The target is an RlpA-like double-psi beta-barrel domain-containing protein from Mycena albidolilacea, possibly one domain of it: MVQTILAASFYDPNGGTGACGSVLQNSDFIVALGEDTWANGAHCGATVPVTYNGHSISVTVADRCPGCNSLHGAHSIDLSRGAISALDSNYENDGIITVQWTLP

The starting antibody Fv, with heavy (HC) and light (LC) chains each numbered sequentially, is: VH: EVQLVESGAEVKKPGSSVKVSCKASGGTFKKYAITWVRQAPGQGLEWVGGFNRIYGTANYAQKFQGRVTITADESTSTAYMELTSLTSEDTAVYYCARLEPHPLNGFDPWGQGTLVTVSS VL: DIQLTQSPSSLSASVGDRVTITCQASQDISTLLNWYQQKPGKAPNLLIYDASNLHTGVPSRFRGSGSGTDFTFTISSLQPEDIATYYCQQLRSIPFTFGQGTRLEIK

Here is the predicted structure of the unmutated complex.
Amino acid sequence: MVQTILAASFYDPNGGTGACGSVLQNSDFIVALGEDTWANGAHCGATVPVTYNGHSISVTVADRCPGCNSLHGAHSIDLSRGAISALDSNYENDGIITVQWTLP
Amino acid sequence: EVQLVESGAEVKKPGSSVKVSCKASGGTFKKYAITWVRQAPGQGLEWVGGFNRIYGTANYAQKFQGRVTITADESTSTAYMELTSLTSEDTAVYYCARLEPHPLNGFDPWGQGTLVTVSS
Amino acid sequence: DIQLTQSPSSLSASVGDRVTITCQASQDISTLLNWYQQKPGKAPNLLIYDASNLHTGVPSRFRGSGSGTDFTFTISSLQPEDIATYYCQQLRSIPFTFGQGTRLEIK
């Protein structure tokens, strides 16, 4: 099991349909994968632990982040507002946090 | 709703410098990048560079390396682009734009543009 | 650097015509290609992102398609307000490059 340190940003799905086909809400615990980990949706529905400063949550792969890698670096992810707020109570001020997670 | 307002037009002499500002309102300023694109009269769009908040550094197109500095001030939600050693070939409209990687991976919105005229 | 080549460089068409513009990338950019409209004297506006997704508020007559290196932008029925220059842009990697532009005029 290999943990990777990576950038995590956040977004609001706002009831849109994610790249895995499900309607997503801001409060859901989901993650959007960057291009280097997306693997044509092979990881859709996988549950993955994400850790920030010793705090861990589980998120479901539900979406694709097309710009994450070019802007935020290798393996970068985009967490739903619900997910990132559970990891970091200061998430709006931080904007982007460095997390540990196990790549699918 | 994010809005970007740029500083006013500048007339500059060759060899001088210009610093264009781009003030953002709305959204979480740390969450998105401000990127810069220029357009010479009658010409196409040319990416100048952008500031990367994760690494605290800017990336520049090779053409501008050594002459451009892109910075941001989080306390005022303002990005800056400074271009030095100006020549007449730098006469252009300079746009700032917001870039978020998701869900919309594109330059939106854009500032209104800042005309920089370099003439003797 | 990834180069984008648009075709044609300019065109004239009549109201109601179908207009097609192509963009070819010098290497595989997946679907990381956007289309912008720029009207004279104005900043560009994002029309299409990720090759085929219409930005909010963009009329449905605008469409994009393609992946890899070959991309197409289509206006199904040209309107007078569509007079503009159109640009493709790749966001696969820095530097984020633009096509040279396609100037569209109404006959």
């Amino acid at each position: 099991m290999v943990q990777t340190i990576l950038a995590a940003s956040f977004y609001d799905p706002n009831g849109g349909t994610g790249a895995c086909g499900s309607v997503l809400q801001n409060s859901d615990f989901i993650v959007a994968l960057g291009e280097d980990t997306w693997a044509n949706g092979a990881h859709c529905g996988a549950t993955v632990p994400v850790t920030y400063n010793g705090h861990s949550i589980s998120v479901t792969v539900a979406d694709r982040c097309p710009g994450c890698n070019s802007l935020h670096g290798a393996h970068s992810i985009d967490l739903s507002r619900g997910a990132i707020s559970a990891l970091d109570s200061n998430y709006e001020n931080d904007g982007i946090i460095t997390v540990q997670w196990t790549l699918p | 709703e994010v809005q970007l307002v740029e500083s006013g037009a500048e007339v500059k002499k060759p060899g001088s410098s210009v610093k264009v500002s781009c003030k953002a309102s709305g959204g979480t300023f740390k969450k998105y990048a401000i990127t810069w694109v220029r357009q010479a009269p009658g010409q196409g769009l040319e990416w100048v560079g952008g500031f990367n908040r994760i690494y605290g550094t800017a990336n520049y197109a090779q053409k501008f390396q050594g002459r451009v500095t892109i910075t941001a001030d989080e306390s005022t939600s303002t990005a800056y682009m400074e271009l030095t050693s100006l020549t007449s070939e730098d006469t252009a409209v300079y746009y700032c734009a917001r870039l978020e990687p998701h869900p919309l991976n594109g330059f939106d919105p854009w500032g209104q543009g800042t005309l920089v005229t370099v003439s003797s | 650097d990834i180069q984008l080549t648009q075709s044609p460089s300019s065109l004239s068409a009549s109201v109601g015509d179908r207009v097609t513009i192509t963009c070819q990338a010098s290497q595989d950019i997946s679907t990381l290609l956007n289309w912008y409209q720029q009207k004279p004297g104005k900043a560009p506006n994002l029309l299409i992102y990720d090759a085929s997704n219409l930005h909010t508020g963009v009329p449905s007559r605008f469409r994009g398609s393609g992946s890899g290196t070959d991309f197409t932008f289509t206006i199904s029925s040209l309107q007078p307000e569509d007079i503009a220059t159109y640009y493709c842009q790749q966001l696969r990697s820095i530097p984020f490059t633009f096509g040279q532009g396609t100037r569209l005029e109404i006959k």

All structures and changes in binding described here are computed predictions, not measurements.

## Step 1: HC 101 and LC 50

We begin with asparagine in place of HC Pro101 and methionine in place of LC Asp50. The proline, in CDR-H3, rests against target Cys65, Gly67, Cys68, Leu71 and His72 and shares a backbone hydrogen bond with Gly67. The aspartate, in CDR-L2, forms a salt bridge with target Arg64.

For this binder, predicted association is strongly disfavored relative to the starting design, which remains our reference. No reliable bound structure emerges. Losing either the rigid ring or the charge pair could be responsible.

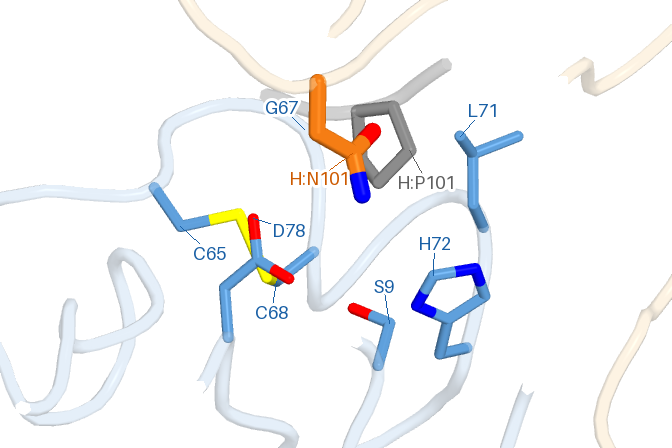
Asparagine (orange) in place of HC Pro101 (gray), with target residues including Cys65, Gly67 and Leu71 in blue. Each close-up shows one of several predicted models, with close polar atoms joined by dashes; only those that persist from model to model count as bonds in the text.

## Step 2: HC 101, HC 105 and LC 91

The mutations are threonine in place of HC Pro101, aspartate in place of HC Asn105 and proline in place of LC Leu91. Pro101 lies against target residues around Gly67, Asn105 meets target Pro66 and Gly67, and Leu91 grazes target Ser70.

Relative to the reference, predicted binding deteriorates sharply, and we keep nothing. The model cannot place the antibody with confidence. Moving prolines can reshape loops, and a charge beside target Pro66 may be costly, but these effects cannot be separated here.

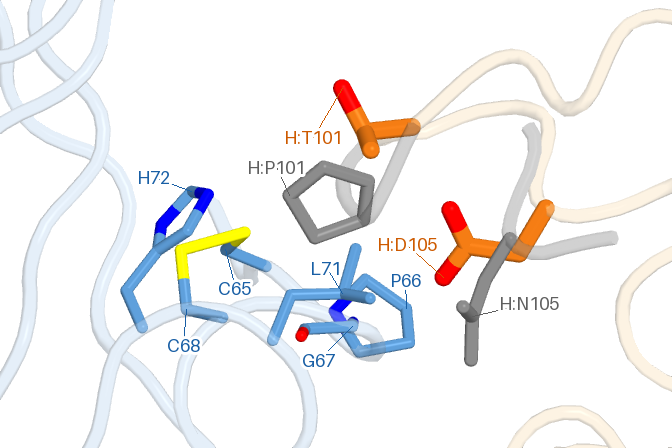
Threonine in place of HC Pro101 and aspartate in place of HC Asn105, near target Pro66, Gly67 and Leu71.

## Step 3: HC 31, 101 and 102

Threonine in place of HC Pro101 returns, with phenylalanine in place of HC Lys31 and tyrosine in place of HC His102. Lys31 touches target Phe10 and hydrogen-bonds to its backbone. His102 contacts target Tyr11, Cys65, Pro66 and Asp78, hydrogen-bonding to Asp78 and the Arg64 backbone.

With these mutations in place, predicted binding falls steeply, so the reference stands. There is again no trustworthy complex. Several interface residues change together, so none can be singled out.

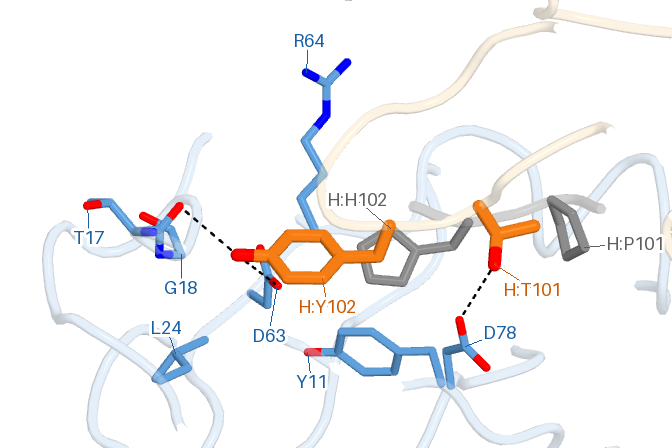
Tyrosine in place of HC His102 and threonine in place of HC Pro101, with target Tyr11, Arg64 and Asp78.

## Step 4: HC 52 and 53

In CDR-H2, threonine goes in place of both HC Asn52 and HC Arg53. The asparagine hydrogen-bonds to the backbone of target Leu71, while the arginine has no stable contact.

The double mutant's predicted association is favored over the reference, and it becomes the new reference. Yet Thr52 only brushes target Leu71, and Thr53 makes no steady contact. The contacts do not explain the gain, though they suggest the lost hydrogen bond is dispensable.

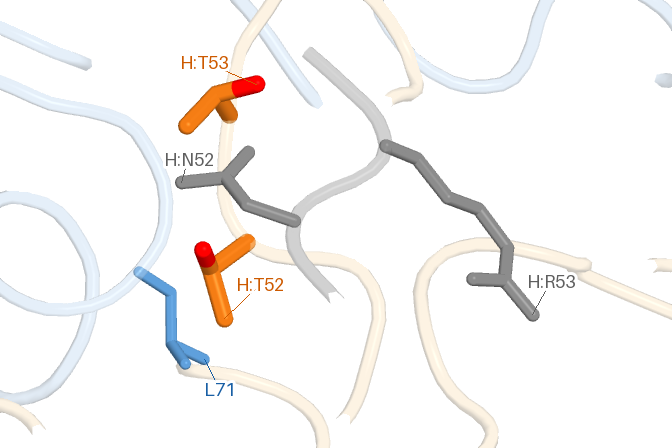
Threonine in place of HC Asn52 and HC Arg53, with target Leu71.

## Step 5: HC 104 and 105

Next come proline in place of HC Leu104 and phenylalanine in place of HC Asn105. The leucine makes no lasting contact, and the asparagine now only skims target Pro66 and Gly67.

Predicted binding improves on the reference, and both mutations carry forward. Phe105 covers target Pro66, Gly67 and Leu71, while Pro104 stays off the target. HC Pro103 gains contact with target Pro66, as HC His102 loses that contact and its bond to the target's Arg64 backbone. An aromatic ring plausibly suits this nonpolar patch, although Pro104 may also help by stiffening the loop.

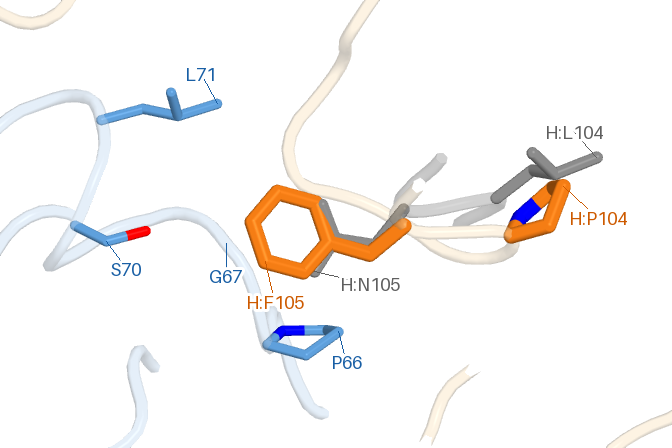
Phenylalanine in place of HC Asn105 and proline in place of HC Leu104, with target Pro66, Gly67 and Leu71.

## Step 6: HC 30 and 55

Here we have isoleucine in place of HC Lys30 and leucine in place of HC Tyr55. In the current reference, the lysine has no steady partner and the tyrosine just reaches target Ile96.

With the pair in place, predicted binding stays about level, and the reference is unchanged. Ile30 finds no partner either, and Leu55 grazes target Asp94. Little contact is lost or gained, which probably explains the indifference.

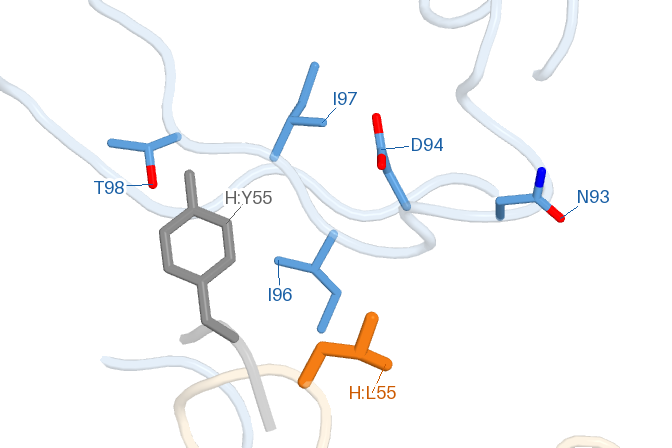
Leucine in place of HC Tyr55, near target Asp94 and Ile96.

## Step 7: HC 53 and 101

This step puts histidine in place of HC Thr53, which lacks stable contacts, and glutamate in place of HC Pro101, which sits against the target's Cys65 to His72 stretch.

Predicted association is on par with the reference, which we retain. His53 stays clear of the target. Glu101 preserves the backbone bond to target Gly67 and most of proline's packing, and hydrogen-bonds to target Ser9, while HC Lys30 engages target Asn93. Repulsion from nearby target Asp78 may offset these gains. Proline is evidently not the only option here.

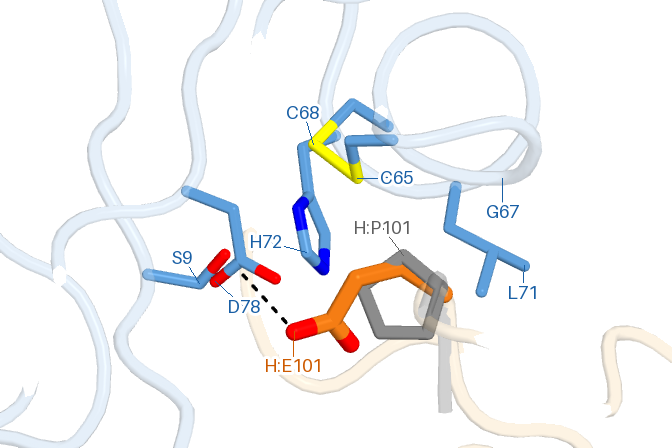
Glutamate in place of HC Pro101, with target Ser9, Gly67 and Asp78.

## Step 8: HC 55, HC 103 and LC 93

The mutations are glutamate in place of HC Tyr55, isoleucine in place of HC Pro103 and glutamate in place of LC Ser93. Pro103 leans on target Pro66, while Tyr55 and Ser93 lightly touch target Ile96 and Ser70, respectively.

Relative to the reference, predicted binding persists essentially unchanged, so none is adopted. Ile103 keeps the Pro66 contact, Glu93 still grazes Ser70, and Glu55 has no steady partner. One nonpolar side chain seems to stand in for another, with the new charges left at the margins.

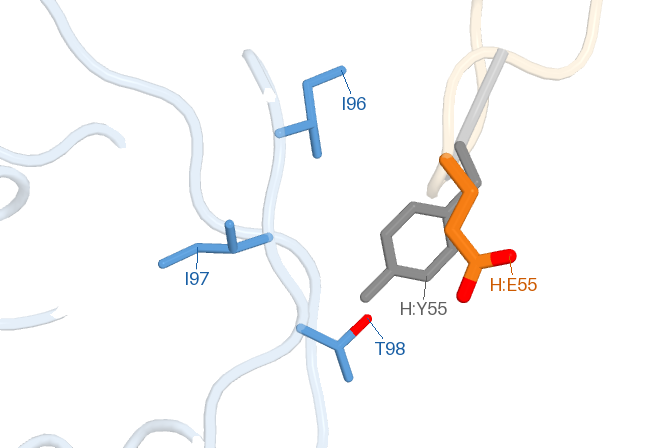
Glutamate in place of HC Tyr55, near target Ile96 and Thr98.

## Step 9: HC 55 and 105

Now histidine goes in place of HC Tyr55, at the edge of target Ile96, and lysine in place of HC Phe105, which covers target Pro66, Gly67 and Leu71.

With these in place, predicted binding falls far below the reference, and both are dropped. No convincing complex forms in the model. Position 55 has already tolerated quite different residues, so suspicion rests on trading the ring at 105 for a charge against nonpolar surface.

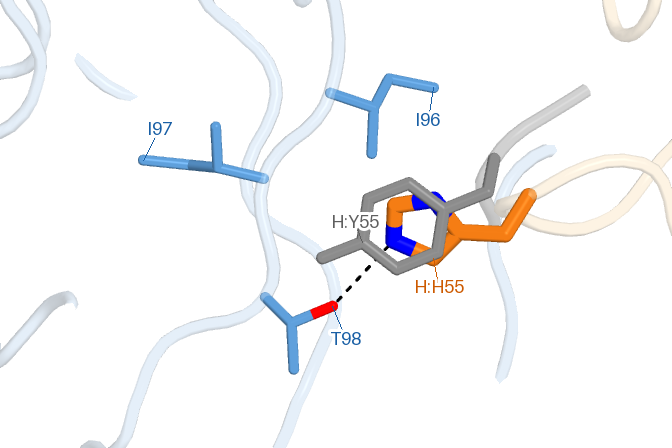
Histidine in place of HC Tyr55, near target Ile96 and Thr98.

## Step 10: HC 55, HC 105 and LC 93

We see leucine in place of HC Tyr55, aspartate in place of HC Phe105 and asparagine in place of LC Ser93. Of the old residues, only Phe105 has substantial contact, with target Pro66, Gly67 and Leu71.

For this binder, predicted association is heavily disfavored, and the reference holds. Its placement on the target is uncertain. Leu55 was tolerated in step 6 and LC 93 accepted glutamate in step 8, making Asp105 the likeliest cause. This patch appears to resist either charge.

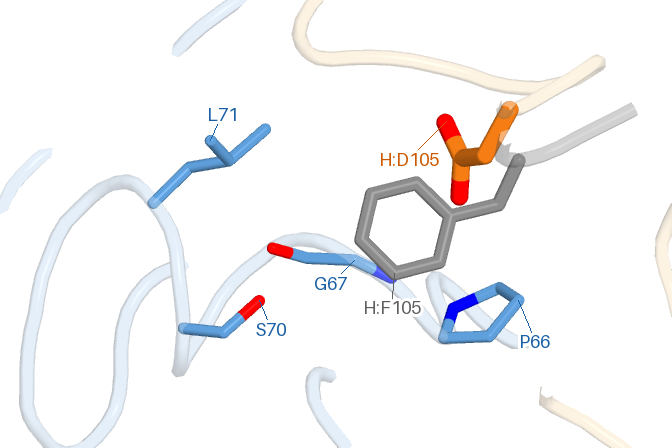
Aspartate in place of HC Phe105, with target Pro66, Gly67 and Leu71.

## Step 11: HC 32 and 103

This step brings isoleucine in place of HC Tyr32, which has no lasting contact, and phenylalanine in place of HC Pro103, a neighbor of target Pro66.

Predicted binding is much the same as for the reference, which stays. Ile32 remains off the target, while Phe103 touches both Pro66 and Arg64 of the target. Position 103 seems to accept nonpolar residues of varied size, without an evident reward for extra bulk.

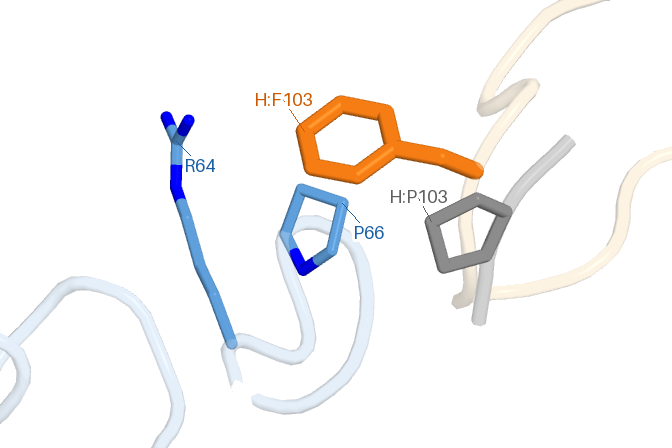
Phenylalanine in place of HC Pro103, with target Arg64 and Pro66.

## Step 12: HC 105 and LC 50

Serine goes in place of both HC Phe105, which lies over target Pro66, Gly67 and Leu71, and LC Asp50, the salt-bridge partner of target Arg64.

With both serines in place, predicted binding falls sharply, and neither is kept. The model finds no dependable arrangement. Serine is too small to cover the nonpolar patch and has no charge to pair with arginine, so either loss may contribute.

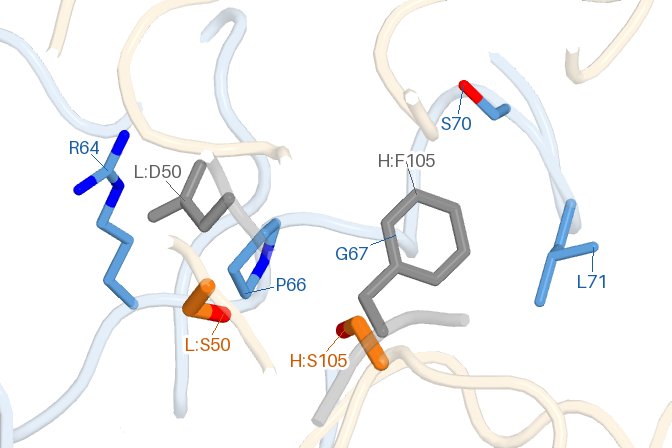
Serine in place of HC Phe105 and LC Asp50, with target Arg64, Pro66 and Leu71.

## Step 13: HC 32 and LC 92

The mutations are arginine in place of HC Tyr32, which lacks a steady partner, and isoleucine in place of LC Arg92, which brushes target Ser70.

Predicted association is on par with the reference, so we move on without them. Arg32 skims target Asp94, Gly95 and Ile96 without forming a salt bridge, and Ile92 brushes Ser70. Both positions are probably too peripheral for these chemical changes to register.

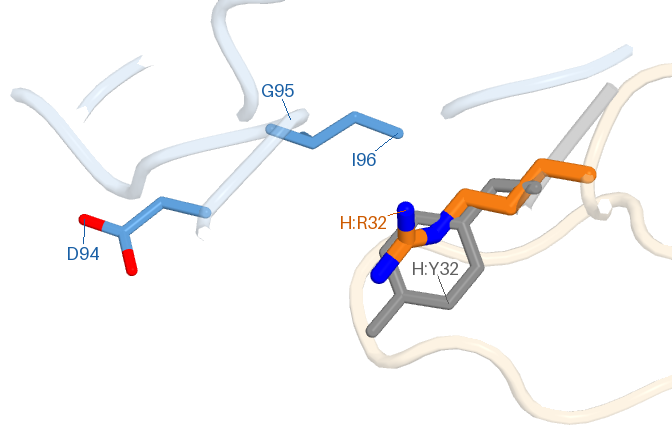
Arginine in place of HC Tyr32, with target Asp94, Gly95 and Ile96.

## Step 14: HC 30 and 99

Here tyrosine goes in place of HC Lys30, which has no stable contact, and phenylalanine in place of HC Leu99, which rests on target Leu71.

Relative to the reference, predicted binding deteriorates greatly, and the pair is discarded. Tyr30 meets target Gly95, Phe99 still touches Leu71, and LC Leu91 gains a backbone hydrogen bond to target Ser70. These contacts do not account for the loss. A bulkier residue may crowd the interface, but that is conjecture.

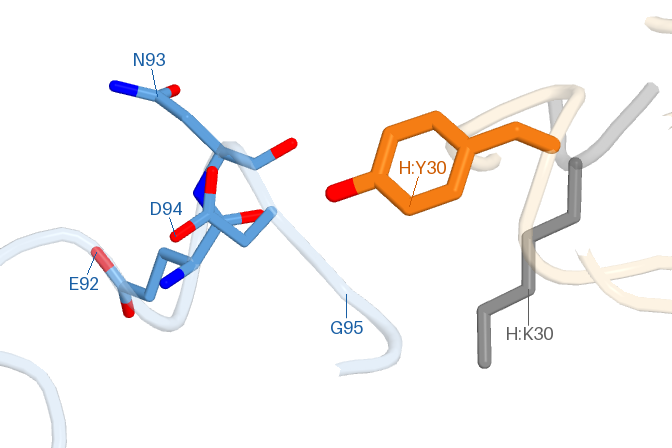
Tyrosine in place of HC Lys30, near target Asn93 and Gly95, with the old binder overlaid on the new pose.

## Step 15: HC 32 and 105

Next are threonine in place of HC Tyr32, still without steady contact, and tyrosine in place of HC Phe105, the ring over target Pro66, Gly67 and Leu71.

With these in place, predicted binding stays roughly level, and the reference remains. Thr32 has no partner, and Tyr105 covers the same patch. At target Ser70, LC Arg92 gains a backbone hydrogen bond while LC Phe96 loses contact. The result supports the idea that the ring is what counts at 105.

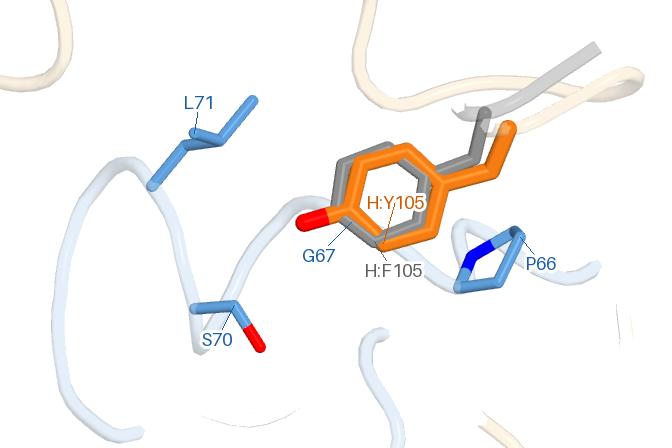
Tyrosine in place of HC Phe105, with target Pro66, Gly67 and Leu71.

## Step 16: HC 54, LC 32 and LC 50

We now have valine in place of HC Ile54, isoleucine in place of LC Leu32 and glutamate in place of LC Asp50. Ile54 contacts target Ala7, Leu32 grazes target Arg64 and Pro66, and Asp50 pairs with Arg64.

Predicted binding persists at about the reference level, and none is carried forward. Val54 meets target His72 and Ile96, and Ile32 meets target Glu35. Glu50 keeps the salt bridge and touches target Pro66. Each swap preserves chemical character, which likely explains the tolerance.

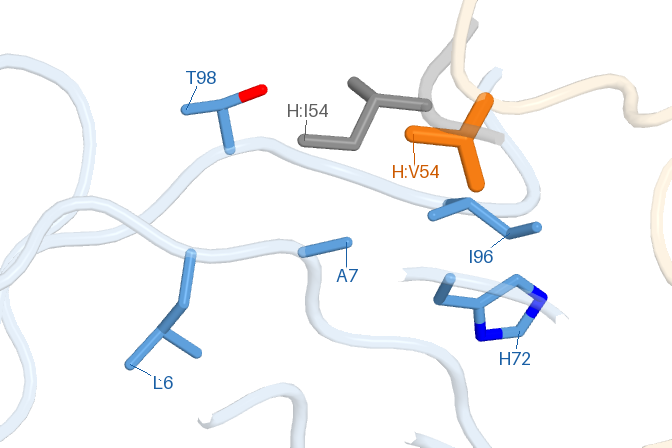
Valine in place of HC Ile54, with target Ala7, His72 and Ile96.

## Step 17: HC 53, HC 55 and LC 96

Arginine goes in place of both HC Thr53 and HC Tyr55, with tyrosine in place of LC Phe96. Thr53 has no stable contact, Tyr55 grazes target Ile96, and Phe96, in CDR-L3, lies against target Ser70 and Leu71.

This binder's predicted association is favored over the reference, which it replaces. Tyr96 keeps the Ser70 contact and adds a hydrogen bond to it. Arg55 skims the target from Asn69 to Gly73, the restored Arg53 has no steady partner, and HC Lys30 bonds to the target's Asn93 backbone. Tyrosine's hydroxyl is a plausible contributor, though no variant isolates it.

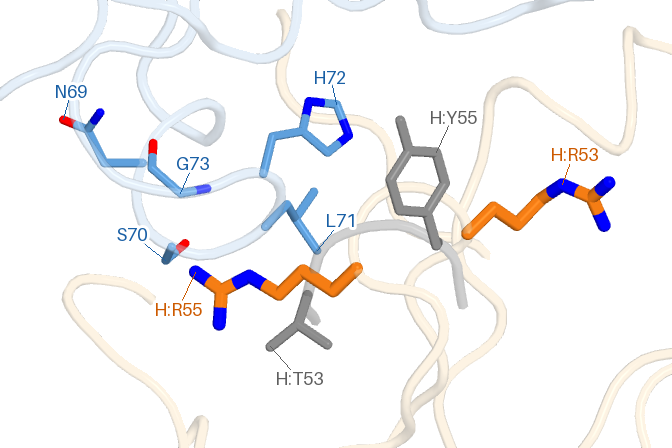
Arginine in place of HC Tyr55 and HC Thr53, near target Asn69 to Gly73, with the old binder overlaid on the new pose.

## Step 18: HC 102 and LC 50

The mutations are serine in place of HC His102 and tyrosine in place of LC Asp50. The histidine touches target Tyr11 and hydrogen-bonds to target Asp78, while the aspartate pairs with target Arg64.

With these in place, predicted binding falls markedly, and the reference stands. Ser102 keeps both of histidine's interactions. Tyr50 contacts target Arg64 and Pro66, but offers Arg64 a hydrogen bond instead of a salt bridge. HC Lys31 and HC Ile54 gain contacts, while HC Pro103, LC Thr31 and LC Leu32 lose theirs with target Pro66, Arg64 and Glu35, respectively. The missing charge is a likely cause, though Ser102 may share the blame.

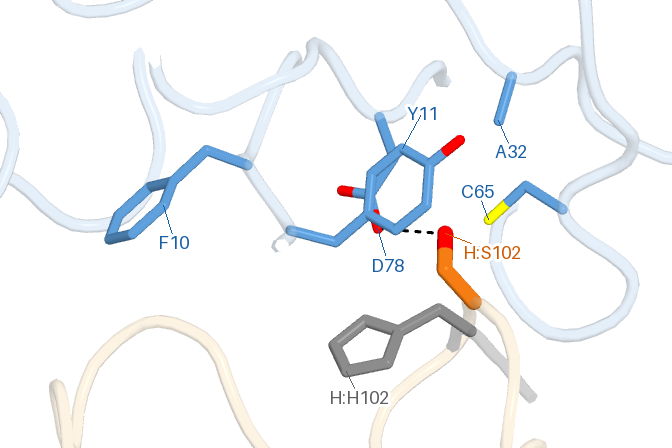
Serine in place of HC His102, with target Tyr11 and Asp78.

## What the predictions favor

The best design comes from step 17 and is predicted to bind far better than the start, with a confidently modelled interface. It carries HC Thr52, Arg55, Pro104 and Phe105, plus LC Tyr96.

Its sequence is: VH: EVQLVESGAEVKKPGSSVKVSCKASGGTFKKYAITWVRQAPGQGLEWVGGFTRIRGTANYAQKFQGRVTITADESTSTAYMELTSLTSEDTAVYYCARLEPHPPFGFDPWGQGTLVTVSS VL: DIQLTQSPSSLSASVGDRVTITCQASQDISTLLNWYQQKPGKAPNLLIYDASNLHTGVPSRFRGSGSGTDFTFTISSLQPEDIATYYCQQLRSIPYTFGQGTRLEIK

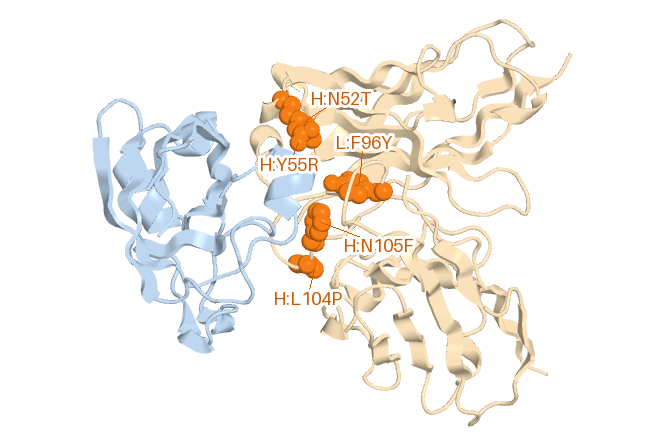
The final complex, with the target in pale blue, the binder in pale orange and side chains that differ from the start as orange spheres.

The predictions favor nonpolar cover for the target's Cys65 to His72 stretch. That means phenylalanine or tyrosine at HC 105, a nonpolar residue at HC 103, leucine at HC 99, and proline at HC 101, where glutamate is also tolerated. In the best design, HC Ile54 extends this cover to target Ala7 and Ile96, and HC Lys30 and Lys31 meet target Asn93 and Phe10.

Among polar contacts, they favor an acidic residue at LC 50 facing target Arg64, supported by a hydrogen bond from LC Thr31. The best design also pairs HC His102 with target Asp78 and LC Tyr96 with target Ser70.

Avoid a charge or serine at HC 105 and a neutral residue at LC 50, and be wary of asparagine or threonine at HC 101 and of bulky rings at HC 30 and 99. Each warning rests on mutations made in combination. There appears to be more freedom at HC 32, 53 and 55 and at LC 92 and 93.